# Side chains at the interface of a helical minibinder

The starting design was a 76-residue minibinder that lay with its first and third helices against the target, a Type I restriction enzyme R protein N-terminal domain-containing protein.

Target sequence: MQTLNFPTYEFRFKNNENKRYIFDMIRKKFVVLTPEEWVRQHVVHFLLQDRKYPQSLMSVERRIQVNHLTKRYDIVIYRPDGSIFLVVECKAPQVAITQEVFDQIARYNLTLKSENLMVTNGLQHIFYQIDYHRKAYIFLRELPYFYPQNENQKNMTNL

Starting design: QKTLKEKLERLYDLARSFKEGVGNRDLALRKSIQEVIKELEKAIADPKLQTEKNFKSIQKKLNALLQKFIAMIFAR

Predicted starting complex, target first:
């Protein structure tokens, strides 16, 4: 598989009927390994391991109704109150991230109103927010942690 | 369907956001984005410049600068 711009993670694979499958720990099943799925599974592990996102609040390829249409979103992270903390759009590595991609996700987010957005092709990652009042994208240097870092928990030896 | 003016306004909003995202980290890139912003302002104000050809020309310039912006973010 192509090397992506992510840390190395341990994945589970299997072969069945000349197809390769990868285990999705959110959907709890093996899914066909495609270039886009390879990116999606890296994002899942990144969010869980490197950003400490709670697995129970993450959904993968969930269908959400928007204005009488059902849309399937790659990865959605909820807050406990049901609001959306992050929406991720995954593209295969060969797909360039262009202005049309940003506009497409912005239109979808008008209904979802996610706090944070991520677009990735596995080689390039863009983190941002949309300020609809100011008509501005706010680009983030890194994806925020799900919980603000707790200084007491981070420095337990300093209590 | 969106009018050409509305399409140009969306490019303008994105270009402004990219310029702010670049900040002072790459002054040449910032200047190039500012030139696209000025081109967009002229096209938004003048219906004679609101053509599909001009929209696609500006869009191509912005997408090239977007690739440089993305590379800058990864380079840290």
């Amino acid at each position: 598989m192509q090397t992506l711009n992510f840390p190395t993670y341990e994945f589970r694979f299997k072969n069945n009927e000349n197809k390769r499958y990868i285990f999705d720990m959110i959907r709890k099943k093996f899914v066909v390994l495609t270039p886009e799925e390879w990116v999606r599974q890296h994002v899942v592990h990144f969010l869980l391991q490197d950003r400490k996102y709670p697995q129970s609040l993450m959904s993968v390829e969930r269908r959400i109704q928007v204005n009488h249409l059902t849309k399937r979103y790659d990865i959605v992270i909820y807050r406990p109150d049901g609001s959306i903390f992050l929406v991720v759009e995954c593209k295969a590595p060969q797909v360039a991230i262009t202005q049309e991609v940003f506009d497409q996700i912005a239109r979808y987010n008008l209904t979802l109103k996610s706090e944070n957005l991520m677009v990735t092709n596995g080689l390039q990652h863009i983190f941002y927010q949309i300020d609809y009042h100011r008509k501005a994208y706010i680009f983030l240097r890194e994806l925020p942690y799900f919980y603000p870092q707790n200084e007491n928990q981070k420095n337990m030896t300093n209590l | 369907q969106k009018t050409l003016k509305e399409k140009l306004e969306r490019l303008y909003d994105l270009a402004r956001s990219f310029k702010e995202g670049v900040g002072n980290r790459d002054l040449a890139l910032r200047k190039s984005i500012q030139e696209v912003i000025k081109e967009l302002e002229k096209a938004i104000a003048d219906p004679k410049l609101q053509t599909e050809k001009n929209f696609k020309s500006i869009q191509k310039k912005l997408n090239a600068l977007l690739q440089k912006f993305i590379a800058m973010i990864f380079a840290r």

Helix 1 of the binder ran from the target's helical Gln99 and Asp103 to its strand residues Tyr137 and Phe139. Helix 3 met the target's stretch from Ile97 to Phe102 and reached across to Gln124, His125 and Ile126.

All structures and binding effects here were computed, and none was tested by experiment. Each trial made one replacement in the template, meaning the best design up to that point.

## 1. Binder position 16

Arg16, on helix 1, only grazed the target's Arg134 and Lys135. Aspartate in place of Arg16 was modeled, and it appeared to impair binding. The variant had no reliable placement on the target. An acid might seem suited to these basic neighbors, and the contacts did not explain the loss.

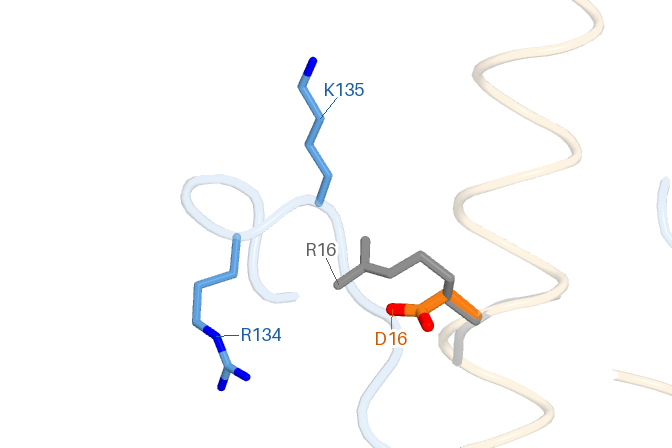
Aspartate (orange) in place of Arg16 (gray), overlaid on the template's pose, with the target's Arg134 and Lys135 in blue. Only one of the repeated predictions is pictured each time, with dashes for its possible hydrogen bonds; only those that persist from model to model count as bonds in the text.

## 2. Binder position 67

Gln67, on helix 3, hydrogen-bonded to the backbone of the target's Ile97. With arginine in place of Gln67, the binder was predicted to bind more loosely. How it sat became uncertain. Arginine can donate hydrogen bonds too, but its longer, charged side chain probably could not reproduce the amide's geometry.

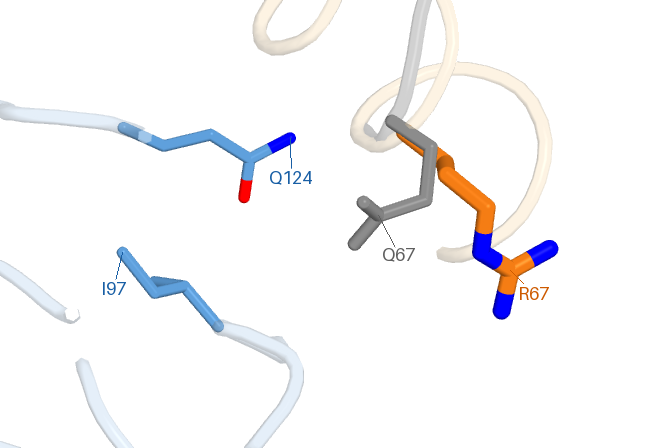
Arginine in place of Gln67, overlaid on the template's pose beside the target's Ile97 and Gln124.

## 3. Binder position 66

Leu66, on helix 3, rested against the target's Thr98 and Phe102. Relative to the template, threonine in place of Leu66 seemed in the model to disfavor complex formation. No dependable arrangement emerged. Threonine is shorter, more polar and less suited to a helix, so it plausibly covered this patch poorly.

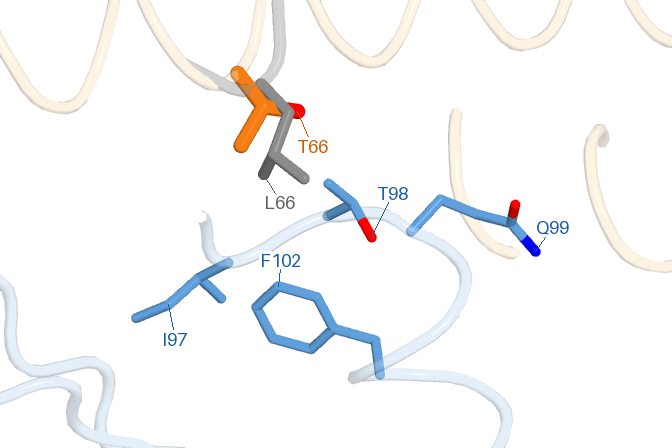
Threonine in place of Leu66, superimposed on the template near the target's Thr98 and Phe102.

## 4. Binder position 10

Arg10, on helix 1, formed a salt bridge with the target's Asp103 while lying near its like-charged Arg107. Alanine in place of Arg10 made the design a poorer predicted binder, without a well-defined bound position. The salt bridge was presumably worth more than any relief from repulsion.

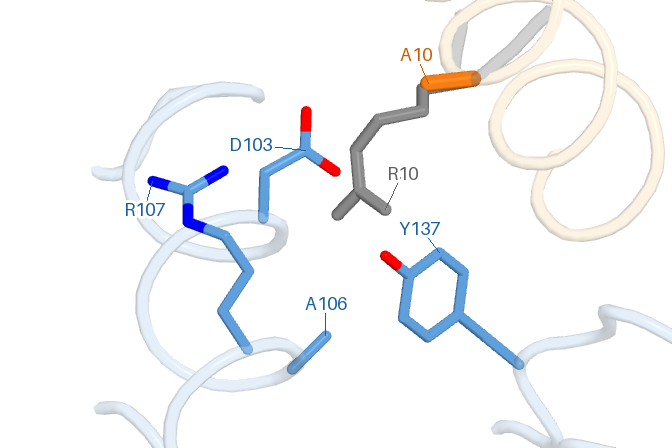
Alanine in place of Arg10, overlaid on the template's pose with the target's Asp103 and Arg107.

## 5. Binder position 66

This trial put serine in place of Leu66, the helix 3 residue lying against the target's Thr98 and Phe102. The replacement weakened predicted binding, and the complex could not be modeled with confidence. As with threonine, a small hydroxyl-bearing side chain seemed unable to supply leucine's nonpolar surface.

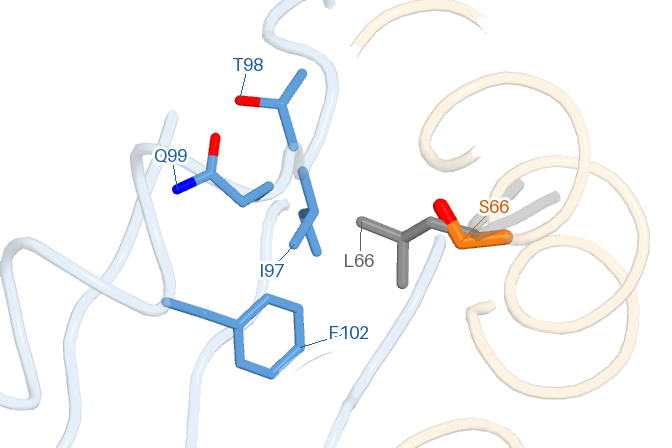
Serine in place of Leu66, superimposed on the template beside the target's Thr98 and Phe102.

## 6. Binder position 59

Gln59, on helix 3, hydrogen-bonded to the target's Gln99 and Glu100. The modeled replacement was asparagine in place of Gln59, and it appeared to hinder binding. The binder's position was left unresolved. Asparagine keeps the amide but is one methylene shorter, which suggested that reach mattered here.

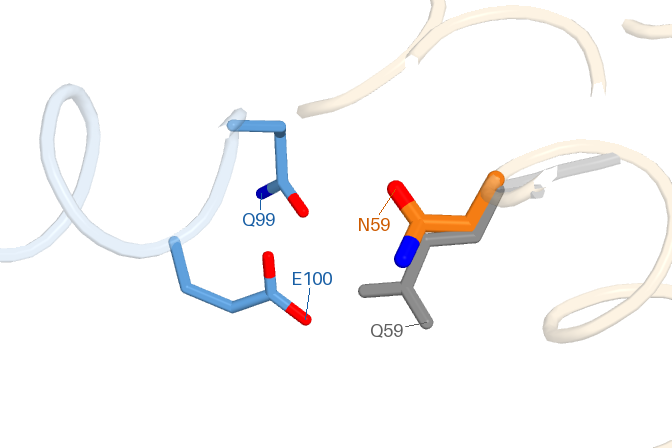
Asparagine in place of Gln59, overlaid on the template's pose with the target's Gln99 and Glu100.

## 7. Binder position 59

Methionine in place of Gln59 altered the same hydrogen-bonding partner of the target's Gln99 and Glu100. Afterward, the binder was expected to hold less tightly, and it had no trustworthy bound structure. Methionine offers length without an amide, so together with asparagine it implied that the position needed both.

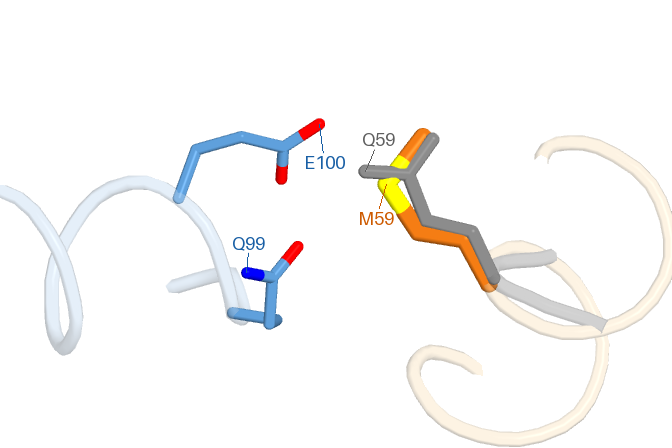
Methionine in place of Gln59, superimposed on the template near the target's Gln99 and Glu100.

## 8. Binder position 70

Ile70, on helix 3, nestled among the target's Ile97, Gln124 and Ile126. Compared with the template, phenylalanine in place of Ile70 was predicted to disfavor the complex. No convincing fit was found. Both residues are hydrophobic, so the likely difficulty was the size and flat shape of the ring.

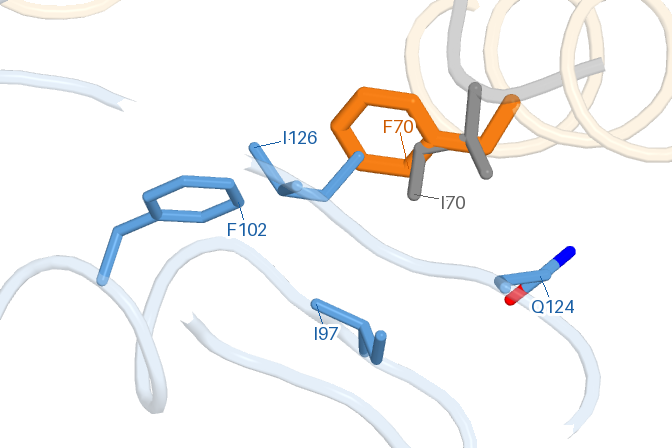
Phenylalanine in place of Ile70, overlaid on the template's pose among the target's Ile97, Gln124 and Ile126.

## 9. Binder position 69

Phe69, on helix 3, leaned on the target's Phe139. Tryptophan in place of Phe69 gave a poorer binder by computation, with an uncertain orientation. Aromatic character was retained, but the larger indole may not have fitted. The starting design remained the template.

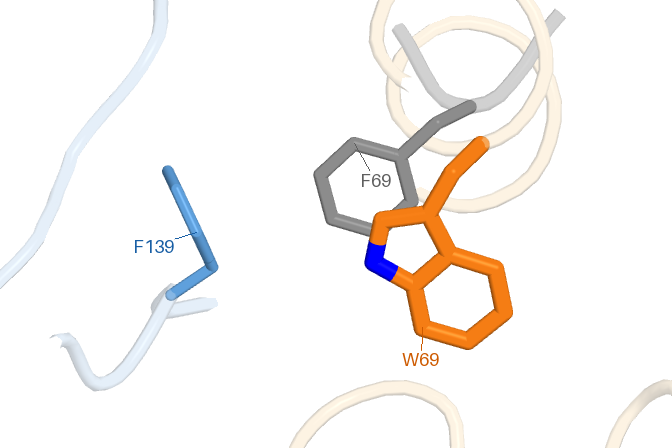
Tryptophan in place of Phe69, with the target's Phe139.

## 10. Binder position 74

Phe74, near the end of helix 3, lay against the target's Gln124 and His125. Asparagine in place of Phe74 greatly improved predicted binding.

The new side chain hydrogen-bonded to the backbone of the target's His125. Elsewhere, binder Glu20 gained a salt bridge with target Arg134, and binder Ile73 settled against target Ile126. A compact amide probably suited this polar spot better than a bulky ring and may have let both helices seat more closely. This variant became the template.

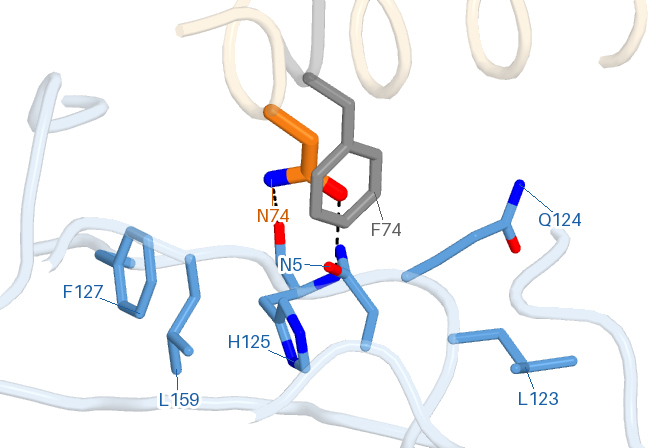
Asparagine in place of Phe74, with the target's Leu123, Gln124 and His125.

## 11. Binder position 25

Arg25, in a binder loop, sat near the target's Arg141, another positive charge. When proline in place of Arg25 was modeled, it appeared to impair binding severely. Proline made no lasting contact with the target, and binder Ile73 lost its contact with target Ile126. The constrained backbone may have reshaped the loop and shifted the helices, outweighing any benefit from removing the charge.

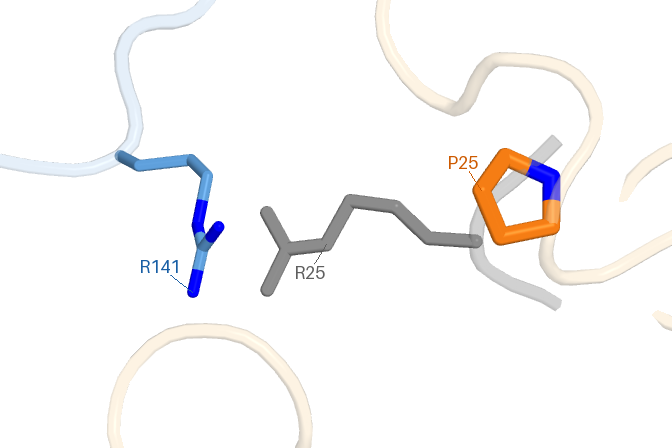
Proline in place of Arg25, with the target's Arg141.

## 12. Binder position 66

In this template, Leu66 touched the target's Thr98. With tyrosine in place of Leu66, the binder was predicted to bind far more loosely and had no clear seat on the target. The large phenol ring probably crowded the site. Taken with threonine and serine, it pointed to a need for a medium-sized nonpolar side chain.

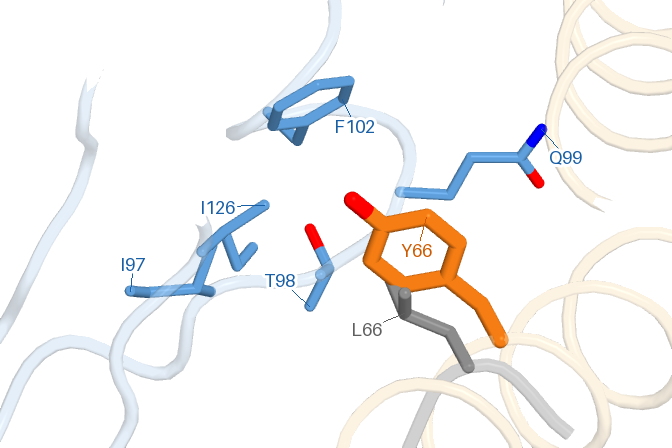
Tyrosine in place of Leu66, with the target's Thr98, Phe102 and Ile126.

## 13. Binder position 74

The template's Asn74 hydrogen-bonded to the backbone of the target's His125. Aspartate in place of Asn74 seemed, in the model, to disfavor complex formation strongly. No reliable bound geometry resulted. Aspartate has nearly the same shape but is charged and lacks the amide's hydrogen-bond donor, so a neutral donor was probably what this site favored.

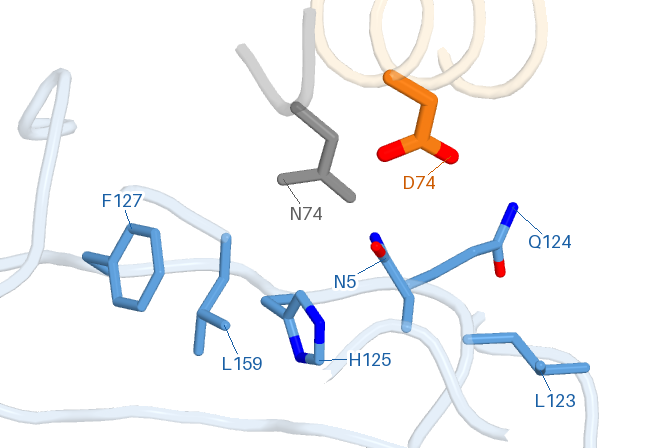
Aspartate in place of Asn74, overlaid on the template's pose beside the target's Gln124 and His125.

## 14. Binder position 17

Ser17, on helix 1, touched the target's Tyr137 and hydrogen-bonded to its backbone. Valine in place of Ser17 made a poorer predicted binder than the template. Valine pressed against the target's Tyr137 and Phe139, but the hydrogen bond was gone, and binder Leu14 lost contact with Tyr137. The added nonpolar contact apparently did not repay the loss of the hydroxyl.

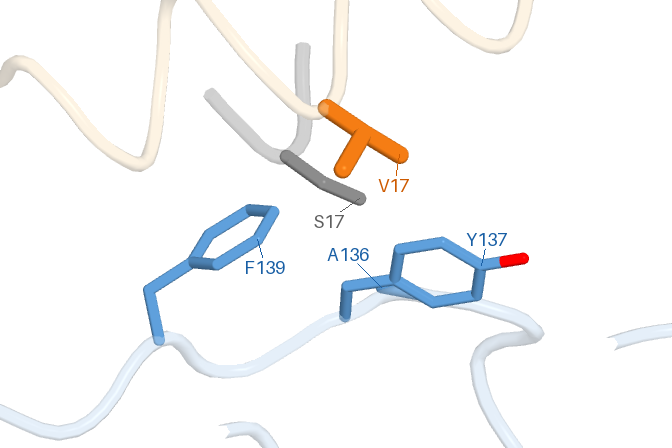
Valine in place of Ser17, with the target's Ala136, Tyr137 and Phe139.

## 15. Binder position 21

Gly21, on helix 1, just brushed the target's Phe139. Lysine in place of Gly21 sharply weakened computed binding and left the complex ill defined. Glycine may have allowed a close approach to the target's strand that a long, charged side chain obstructed. Little contact need not mean spare room.

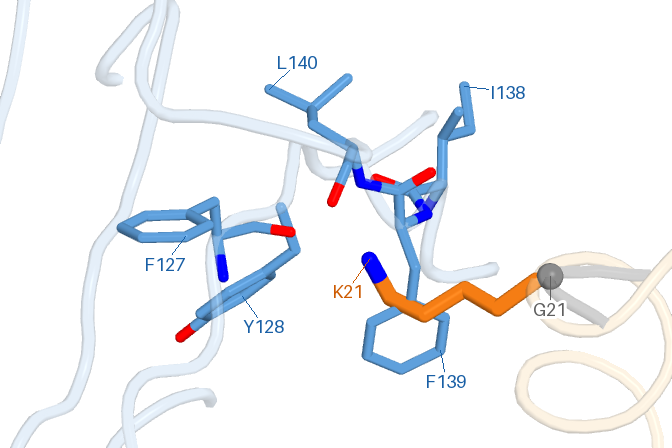
Lysine in place of Gly21, superimposed on the template near the target's Ile138, Phe139 and Leu140.

## 16. Binder position 13

Asp13, on helix 1, had no consistent contact with the target. Isoleucine in place of Asp13 was modeled, and it appeared to enhance binding.

Isoleucine lay against the target's Lys135 and Tyr137, while binder Asn63 gained a hydrogen bond to target Glu100. The hydrocarbon stem of lysine and the ring of tyrosine both offer nonpolar surface, which isoleucine probably covered better than aspartate could. The replacement joined Asn74 in the template.

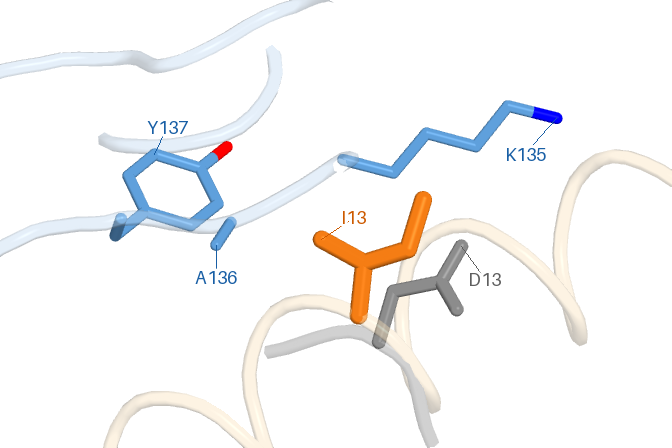
Isoleucine in place of Asp13, with the target's Lys135, Ala136 and Tyr137.

## 17. Binder position 14

Leu14, on helix 1, was tucked against the target's Gln99, Phe102 and Tyr137. With glutamate in place of Leu14, much looser binding was predicted, and the binder could not be placed with any certainty. Burying a carboxylate against aromatic rings, near the target's acidic Asp103, was likely costly.

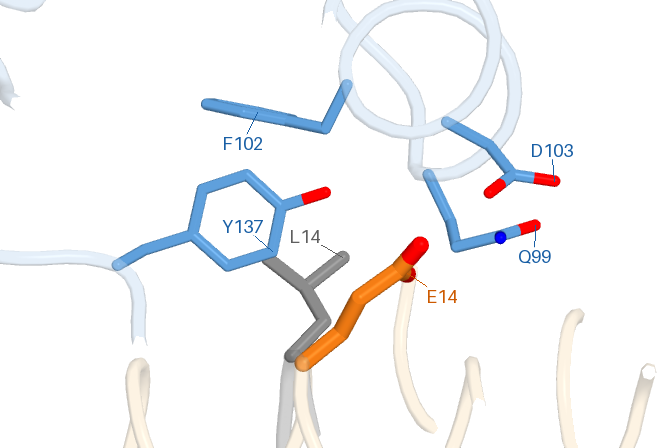
Glutamate in place of Leu14, overlaid on the template's pose among the target's Gln99, Phe102, Asp103 and Tyr137.

## 18. Binder position 18

Phe18, on helix 1, rested on the target's Phe139. Relative to the template, methionine in place of Phe18 seemed to favor formation of the modeled complex. Methionine only skimmed Phe139, so direct contacts did not explain the gain, although a flexible chain may have eased packing nearby. The replacement was carried forward.

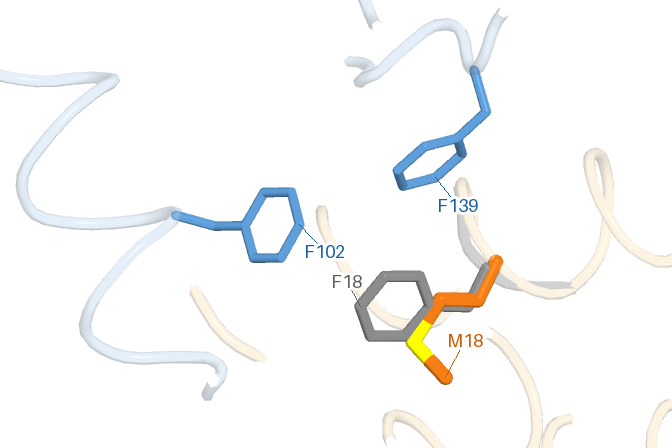
Methionine in place of Phe18, with the target's Phe102 and Phe139.

## 19. Binder position 13

The template's Ile13 lay against the target's Lys135 and Tyr137. Aspartate in place of Ile13, a return to the starting residue, weakened predicted binding.

Aspartate still touched Lys135 but no longer Tyr137. Binder Gln67 gained a hydrogen bond to target Gln124, whereas binder Ile73 and Asn74 lost their packing against target Ile126 and Gln124, respectively. This supported the inference that position 13 benefited from nonpolar bulk, and isoleucine was kept.

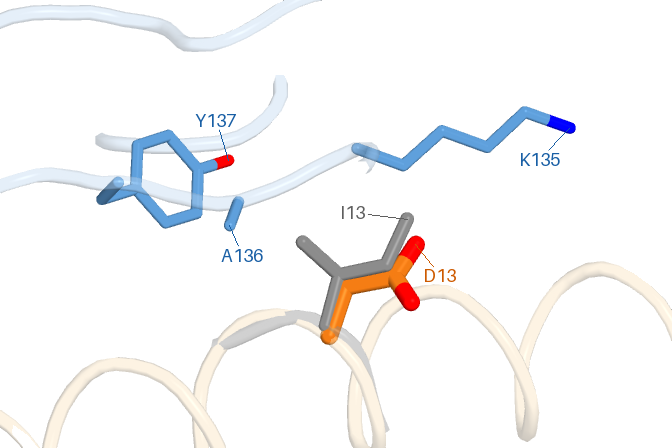
Aspartate in place of Ile13, with the target's Lys135, Ala136 and Tyr137.

## What the predictions favored

The best design carried isoleucine in place of Asp13, methionine in place of Phe18 and asparagine in place of Phe74. It was predicted to bind far better than the start, with a confidently modeled interface.

Final design: QKTLKEKLERLYILARSMKEGVGNRDLALRKSIQEVIKELEKAIADPKLQTEKNFKSIQKKLNALLQKFIAMINAR

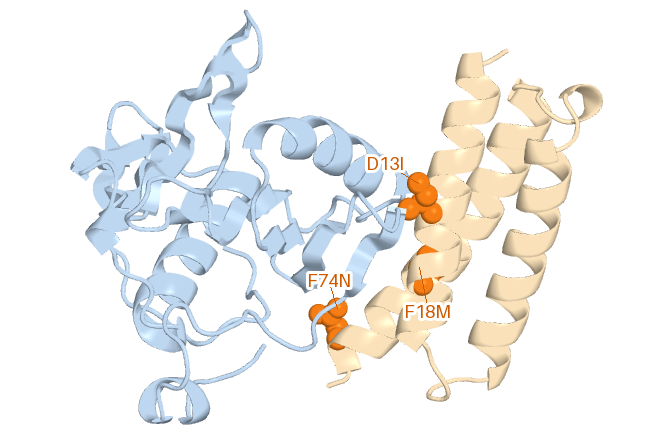
The whole final complex, with the target pale blue, the binder pale orange and the side chains that differ from the start as orange spheres.

Against this target, the predictions favored closely fitted nonpolar side chains. On helix 1, these were Ile13 against the target's Lys135 and Tyr137, and Leu14 against its Gln99 and Tyr137, with methionine preferred to phenylalanine at binder position 18. On helix 3, they were Leu66 against the target's Thr98 and Phe102, Phe69 against its Phe139, and Ile70 among its Ile97, Gln124 and Ile126.

Around these, the predictions favored polar groups of suitable reach. The binder's Ser17, Gln67 and Asn74 hydrogen-bonded to the target's backbone at Tyr137, Ile97 and His125, respectively. Binder Gln59 engaged target Gln99 and Glu100, and binder Arg10 paired with target Asp103. The binder's Glu20, Asn63 and Ile73 also made contacts, but were never varied.

The predictions argued against aromatic rings at binder positions 66, 70 and 74, a larger ring at 69, small polar residues at 66, and acids at 13, 14, 16 and 74. They also disfavored lysine at 21, proline at 25, and replacements that removed a hydrogen-bonding group's contact or changed its reach.